# Substitutions in a minibinder for probable chorismate pyruvate-lyase

The target is a probable chorismate pyruvate-lyase from Burkholderiales.

Target sequence: MGRRQGRLREGAQGRAAPRARTRRRVRSRLKPDSKPPRRSVLRQWLHAPGSLSRRLAALGDRFAVQTLRQGPARLHRREIEQLGHHARGRVWVREVLLRVDGLPMIWARSVAPRPSLAGPWRALLGLGSRPLADLLFKDPRVTRSPLRVEHLSHGSPLRERMLRQWFKANGHKPPHNMVWARSSIFHKHGAPLRVMEVFSPKLAGWKPPIGKQIAKDSTRH

Starting binder sequence: MSSSEEEDDERISRIAIRLNQLINEARAAGDEEALRLARRHRDILLRRAWGEPRSERLRRVRRRLRRRTRRFLRRTGKDPARYADLLALLRA

Folding the sequences together gives this model.
Amino acid sequence: MGRRQGRLREGAQGRAAPRARTRRRVRSRLKPDSKPPRRSVLRQWLHAPGSLSRRLAALGDRFAVQTLRQGPARLHRREIEQLGHHARGRVWVREVLLRVDGLPMIWARSVAPRPSLAGPWRALLGLGSRPLADLLFKDPRVTRSPLRVEHLSHGSPLRERMLRQWFKANGHKPPHNMVWARSSIFHKHGAPLRVMEVFSPKLAGWKPPIGKQIAKDSTRH
Amino acid sequence: MSSSEEEDDERISRIAIRLNQLINEARAAGDEEALRLARRHRDILLRRAWGEPRSERLRRVRRRLRRRTRRFLRRTGKDPARYADLLALLRA
Repeated sequence: MGRRQGRLREGAQGRAAPRARTRRRVRSRLKPDSKPPRRSVLRQWLHAPGSLSRRLAALGDRFAVQTLRQGPARLHRREIEQLGHHARGRVWVREVLLRVDGLPMIWARSVAPRPSLAGPWRALLGLGSRPLADLLFKDPRVTRSPLRVEHLSHGSPLRERMLRQWFKANGHKPPHNMVWARSSIFHKHGAPLRVMEVFSPKLAGWKPPIGKQIAKDSTRH
Repeated sequence: MSSSEEEDDERISRIAIRLNQLINEARAAGDEEALRLARRHRDILLRRAWGEPRSERLRRVRRRLRRRTRRFLRRTGKDPARYADLLALLRA
């Protein structure tokens, strides 16, 4: 399956694969910007501070969060390493797709240890399909670790989980080069919440909205 | 990790997602009794279905939620079809 634009390189690019997903919803009115190097544009998304949900909402008319999983789960090795002593026992997980005009752009996995849900992160239990950003960026008591950019190797457990969830939700596989993620750990009163976001390479077709563009976003979902 | 434990966790997830849908529908309809039912179901599920032995706890929680749903339907006369998907998740 070696089309030029589907191959992986550091921060690799997407392009128009067979667009089966366009027939299930209105074809997006999203228009790519001019064509900068795609690795450079995707890198801008990966490093953009603040709310990813607000940036995505500024790309189109409809931003939506689709909940794929919510409840107890076991941690993956990468999560154990980053959560340290908080990793003992069961955790709560929330996995979502973030969609812009029906197009899936981000697969995200949020993980919190069980004690966090009895206290500082209790609101996660009632979040439903609302953006996680509502709990993170409007609360001055919440702090965020530096963003870490991560590569999800083909065959890794988290990538395999994304593939299963994506296929279940969309009826097709994600782009082959959907391998770039970022993660950070939010804290509220010492309780951690780890968020990882895996980026569709199709986002390289748009510069991430910045500054005033995201501050005025009043999306409905 | 046993496949039984993963299956139980997935069932908890499906029930939780369905309960969040029922909460959203009840809120949009202004149906306070349906909202209270679904919120309490969610609280019971998330507090009681954790821990070991997982399968036994989940069976007890599912039975409790079935009884509460049936009692609610008898008391309120609400359309049982609206709860059929939930009851199926709680039985299987």

Every structure here is a computer model, and every effect on binding is predicted from those models rather than measured.

## 1. What does Glu10→Thr + Trp50→Val do to the starting binder?

The pair is predicted to be very harmful. In the starting binder, Glu10 on helix 1 forms salt bridges with target Arg69 and Lys168, while the loop residue Trp50 lies against target Pro72, Arg90, Val91, Trp92, Arg114 and Leu117. The mutant cannot be placed reliably on the target. Losing either the charge or the broad ring could be responsible, and the start remains the working design.

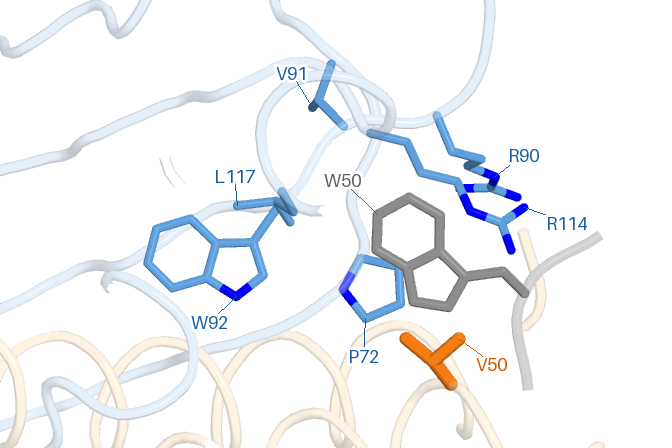
Trp50→Val overlaid on the earlier pose near target Pro72, Trp92 and Arg114, with the old side chain gray, the new one orange and target residues blue. In every panel, a dashed line is a polar contact in that particular model; some don't hold up in repeat predictions, and the text doesn't count them.

## 2. How does Arg42→Leu fare?

This mutant is a much better predicted binder and becomes the working design. At this helix 2 position, both side chains only graze target Leu125 and Gly126, so direct contacts explain little. Binder Asn20, however, trades its hydrogen bond with target Gln70 for bonds to the backbone of Leu127 and Gly128. Removing a long, positive side chain may let the binder settle closer to this arginine-rich target.

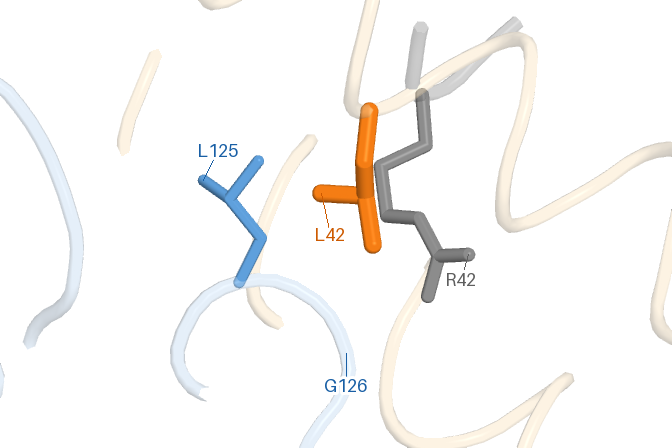
Arg42→Leu beside target Leu125 and Gly126.

## 3. What happens with Asn20→Gln + Arg47→Trp?

The result is a poorer predicted binder than the working design. Binder Asn20 hydrogen-bonds to the target backbone at Leu125, Leu127 and Gly128, whereas the longer glutamine merely rests against Leu125. Binder Trp47 meets target Arg114, Pro115 and Ala118, but a backbone hydrogen bond to Arg114 disappears and the pose shifts. The lost bonds may outweigh the new packing, though neither substitution is tested alone.

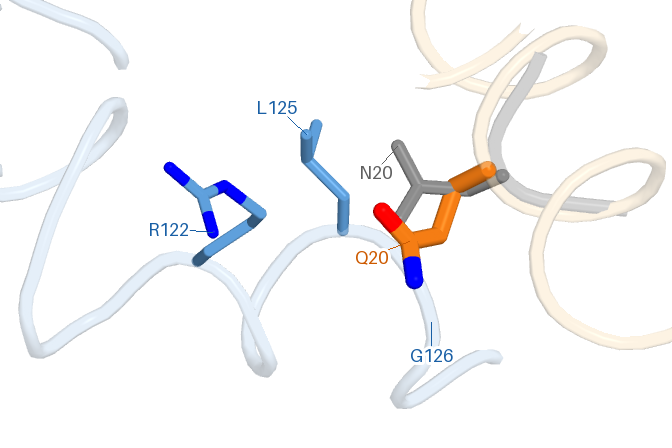
Asn20→Gln near target Arg122, Leu125 and Gly126, with the old binder overlaid on the new pose.

## 4. How does Asn20→Ser + Leu45→Tyr compare?

It is predicted to be harmful. Binder Ser20 only brushes target Gly128 and seems too short to reproduce asparagine's backbone bonds. On binder helix 2, Leu45 has marginal contact with target Trp92, and tyrosine finds no lasting partner. Position 20 offers the clearer explanation, but the tyrosine may contribute.

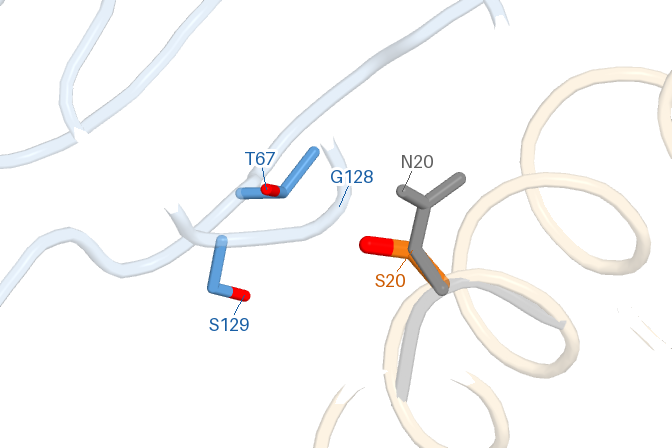
Asn20→Ser near target Thr67, Gly128 and Ser129, with the old binder overlaid on the new pose.

## 5. What is the effect of Ser13→Trp?

The mutant is a far poorer predicted binder. Binder Ser13 hydrogen-bonds to the backbone of target Gln70, where helix 1 runs close to a target strand. With tryptophan, no dependable pose emerges. The large ring lacks serine's hydroxyl and probably has no room there.

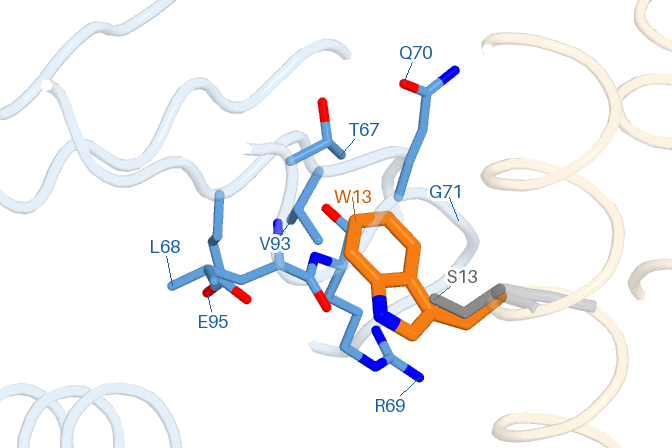
Ser13→Trp overlaid on the earlier pose, near target Arg69, Gln70 and Gly71.

## 6. What comes of Asn20→Ser + Arg27→Leu?

Together they are predicted to be very harmful. Binder Ser20 bonds to target Gln70 in place of the backbone around Leu127. Binder Arg27 lies against target Arg130 despite their like charges, and leucine hardly reaches it. The setback exceeds that of the previous Ser20 mutant, hinting that Arg27 is useful, although the two pairs cannot establish this.

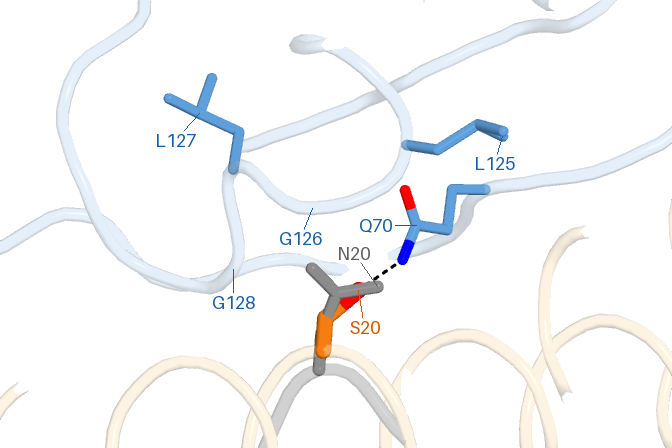
Asn20→Ser with target Gln70 and the stretch from Leu125 to Gly128.

## 7. Does Ile17→Leu + Leu46→Phe make a difference?

The pair is predicted to be helpful, and both substitutions enter the working design. Binder position 17 moves its contact along the target strand, from Arg69 to Thr67 and Leu68. On helix 2, Phe46 keeps leucine's contacts with target Trp92, Leu117, Ala118 and Leu125, and packs against Arg114 in place of a backbone hydrogen bond. An aromatic ring may fill this largely hydrophobic patch more fully, but either substitution could account for the gain.

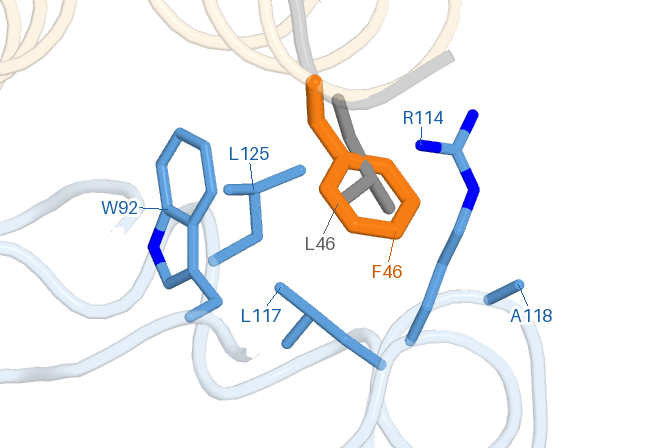
Leu46→Phe among target Trp92, Arg114, Leu117, Ala118 and Leu125.

## 8. Where does Ala16→Val + Arg48→Ala lead?

It gives a better predicted binder, and both substitutions are carried forward. Binder Val16 meets target Gln70 and Trp92 just as alanine does, perhaps more snugly. Binder position 48 has no persistent target contact before or after, though removing a positive charge could suit so basic a surface. Binder Glu5 also gains a salt bridge with target Arg74. The two substitutions' contributions cannot be separated.

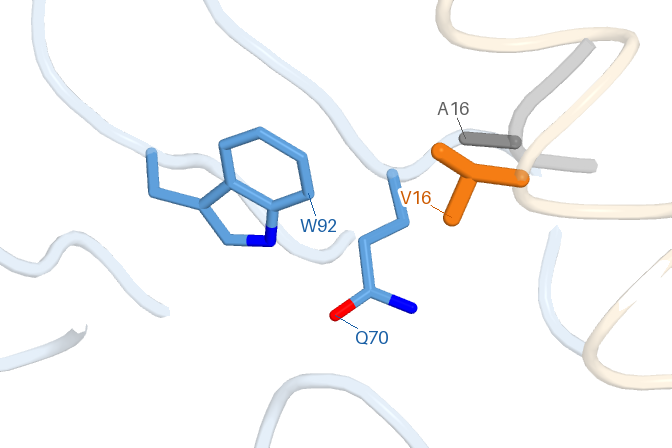
Ala16→Val beside target Gln70 and Trp92.

## 9. What does Leu17→Tyr change?

It is predicted to be harmless but brings no clear gain, so the working design keeps Leu17. Tyrosine retains the contacts with target Thr67 and Leu68 and loses the one with Arg69, which now hydrogen-bonds to binder Ser13. The site appears to have room for a ring without needing one.

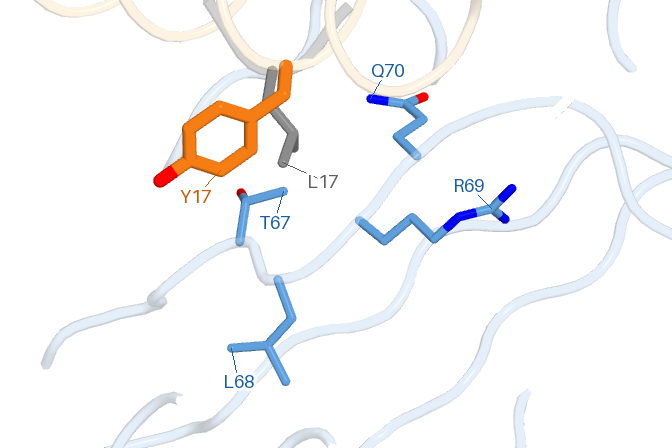
Leu17→Tyr along target Thr67, Leu68, Arg69 and Gln70.

## 10. How does the binder respond to Trp50→Gln?

It becomes a poorer predicted binder. Tryptophan spans target Arg90, Val91, Trp92 and Arg114, while glutamine reaches only Arg114, to which it hydrogen-bonds. The nearby salt bridge from binder Glu52 to target Arg90 is also lost. Because this substitution comes alone, it suggests that broad coverage is worth more here than a new polar bond.

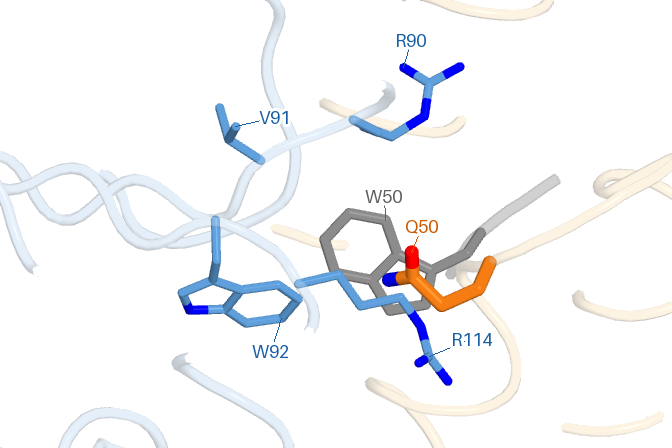
Trp50→Gln with target Arg90, Val91, Trp92 and Arg114.

## 11. What follows from Ser13→Asp + Arg27→Leu?

This combination is predicted to be very harmful. In the working design, Ser13 touches target Arg69 and bonds to the Gln70 backbone, and binder Arg27 now bonds to the backbone of target Gly126 and Leu127. The mutant has no trustworthy pose. Aspartate may fit badly so close to the strand, and leucine's side chain cannot donate hydrogen bonds, so either could be at fault.

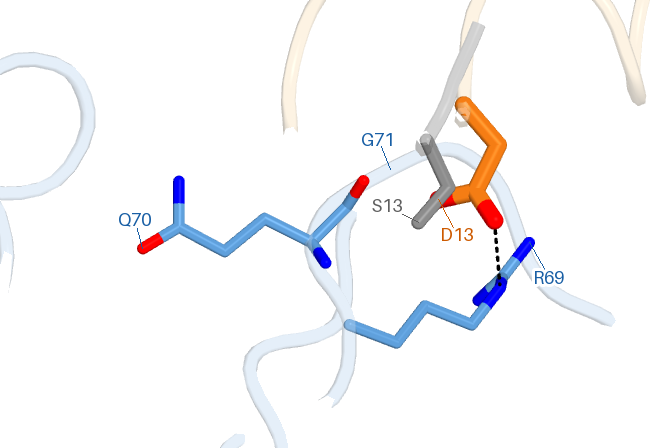
Ser13→Asp near target Arg69, Gln70 and Gly71.

## 12. How does Asp9→Glu + Phe46→Asp turn out?

The mutant is a much poorer predicted binder, with a shifted pose. Binder Asp46 forms a salt bridge with target Arg114 but abandons the hydrophobic patch that phenylalanine covers. Binder Asp9 contacts target Pro72 and pairs with Arg90, whereas Glu9 only skims Arg69. Putting a charge at a nonpolar site is a likely cost, though the change at position 9 may add to it.

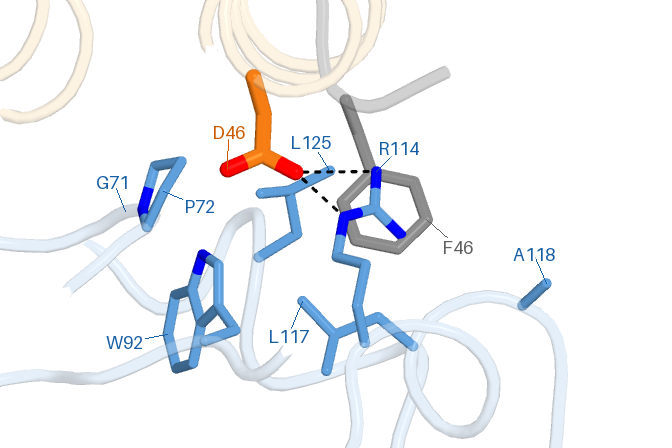
Phe46→Asp among target Trp92, Arg114, Leu117, Ala118 and Leu125.

## 13. What about Asn20→Phe?

This single substitution is predicted to be very harmful. Asparagine's hydrogen bonds to the target backbone at Leu125, Leu127 and Gly128 give way to a faint contact with Leu125. The pose moves, and binder Ile23 and Asn24 lose their packing against target Gly126 and Gly128, respectively. Taken with the glutamine and serine mutants, this suggests that the site needs both an amide and asparagine's particular length.

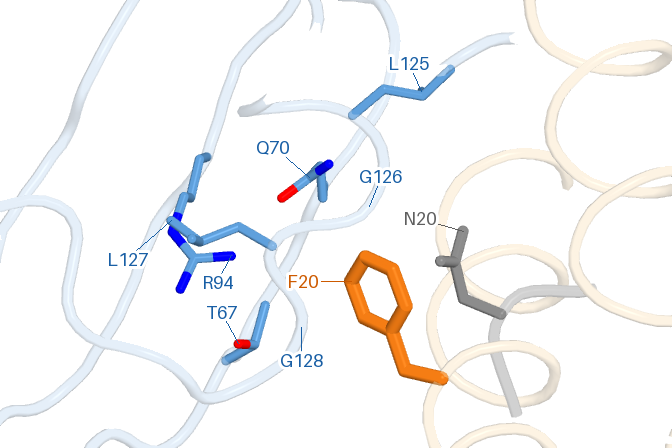
Asn20→Phe with target Gln70, Leu125, Gly126, Leu127 and Gly128.

## 14. Does Met1→Asp + Asn24→Asp matter?

The pair is predicted to be harmless, leaving the working design unchanged. Binder position 1 has no stable target contact in either form. On helix 1, Asp24 preserves asparagine's packing against target Gly128 and Ser129 and its hydrogen bonds with Ser129. The similar shapes of the two side chains probably explain the tolerance.

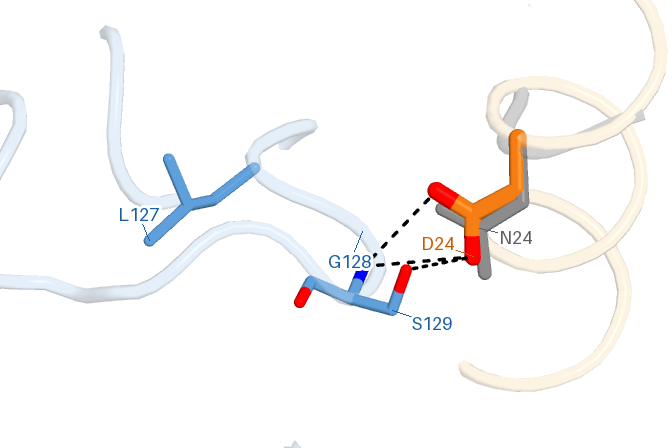
Asn24→Asp beside target Leu127, Gly128 and Ser129.

## 15. What results from Met1→Glu + Asp43→Trp?

The mutant is about as good a predicted binder as the working design and is not adopted. Binder position 1 again finds no regular partner. On helix 2, Asp43 forms a salt bridge with target Arg122, while tryptophan lies across Ala118, Arg122 and Leu125. Binder Leu42 loses its own contact with target Leu125, so the gains and losses may cancel.

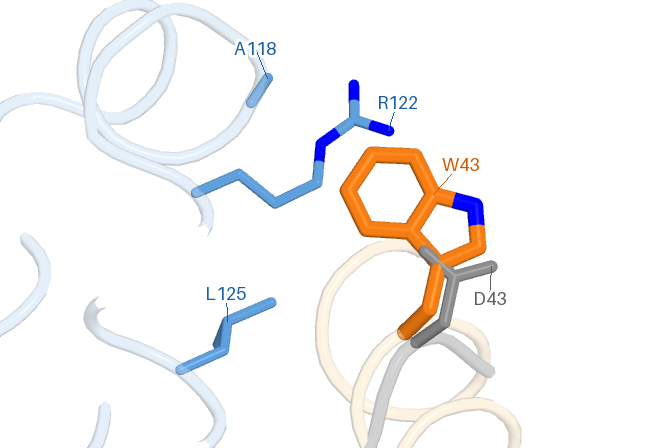
Asp43→Trp with target Ala118, Arg122 and Leu125.

## 16. How does Val16→Trp perform?

It makes a far poorer predicted binder. Tryptophan keeps valine's contacts with target Gln70 and Trp92 and adds Gly71 and Leu125. Earlier along helix 1, however, binder Glu5 loses its salt bridge with target Arg74, and Asp9 stops packing against target Pro72 and Arg90. The bulky ring may wedge the helix out of position even as it touches more of the target.

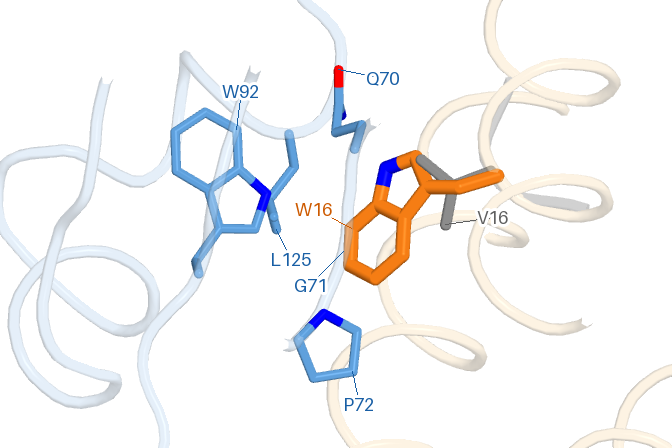
Val16→Trp among target Gln70, Gly71, Pro72, Trp92 and Leu125.

## 17. What does Met1→Gly + Leu42→Asp do?

The pair is predicted to be very harmful. Binder Leu42 sits against target Leu125 in the working design, but aspartate pairs with Arg114 instead. Binder Asn20 also loses its bonds to the backbone of target Leu125 and Leu127. Since binder position 1 makes no lasting contact and tolerates other substitutions, Asp42 is the likelier cause. As with the original arginine, a charge here seems to disturb the seating of Asn20.

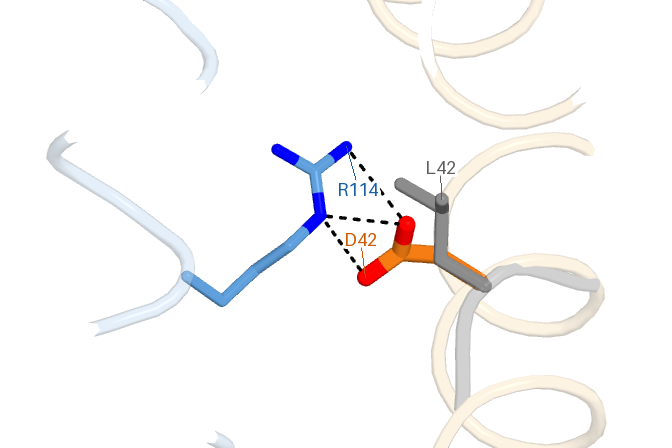
Leu42→Asp beside target Arg114, with the old binder overlaid on the new pose.

## 18. What is the outcome of Leu42→Val + Trp50→Glu?

This mutant is a poorer predicted binder. Binder Val42 still touches target Leu125, while Glu50 forms a salt bridge with target Arg114 but gives up Arg90, Val91 and Trp92. That resembles the glutamine mutant and points to the missing ring. Valine may share the cost, since binder Asn20 also loses contacts with target Leu125 and Gly126.

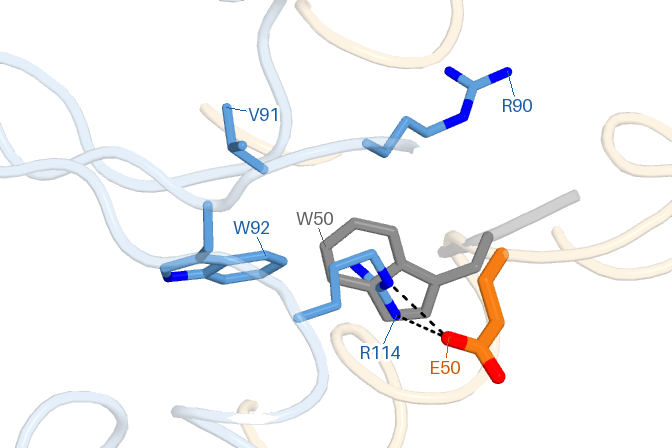
Trp50→Glu with target Arg90, Val91, Trp92 and Arg114.

## Which design ranks highest?

Mutant 8 is the best overall and a far better predicted binder than the start. It carries Ala16→Val + Ile17→Leu + Arg42→Leu + Leu46→Phe + Arg48→Ala, and its interface is modelled with confidence.

Final binder sequence: MSSSEEEDDERISRIVLRLNQLINEARAAGDEEALRLARRHLDILFRAAWGEPRSERLRRVRRRLRRRTRRFLRRTGKDPARYADLLALLRA

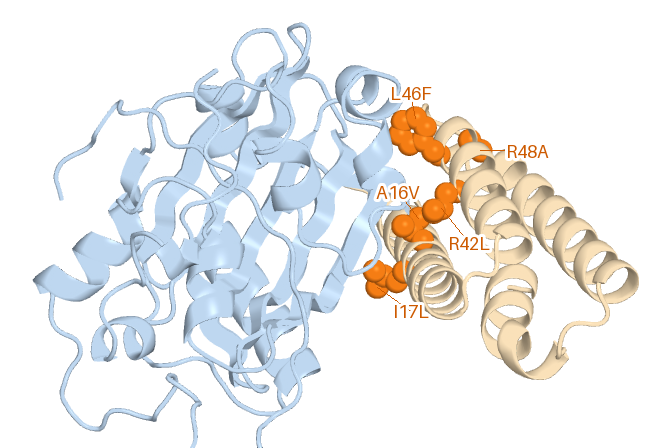
The final complex, with the target pale blue, the binder pale orange and side chains that differ from the start shown as orange spheres.

## What does this target want from a binder?

On binder helix 1, the predictions favor compact side chains that fit closely: Ser13 bonding to the backbone of target Gln70, Val16 against target Gln70 and Trp92, and Asn20 bonding to the target backbone between Leu125 and Gly128. Binder Arg27 seems to support that same stretch. Acidic binder residues at positions 5, 9 and 10 complement target Arg69, Arg74 and Arg90, although none is tested alone.

On binder helix 2 and the following loop, the predictions favor hydrophobic coverage: Leu42 beside target Leu125, Phe46 in the patch around target Trp92 and Leu117, and Trp50 across target Arg90 to Trp92 and Arg114. Binder positions 1, 17, 24 and 43 tolerate the alternatives tried.

The models argue against bulky rings at binder positions 13, 16 and 20, a longer or shorter polar residue at 20, and charges at 42, 46 and 50. Although the target is rich in arginine, every mutant that trades one of those hydrophobic side chains for a salt bridge with target Arg114 is a poorer predicted binder.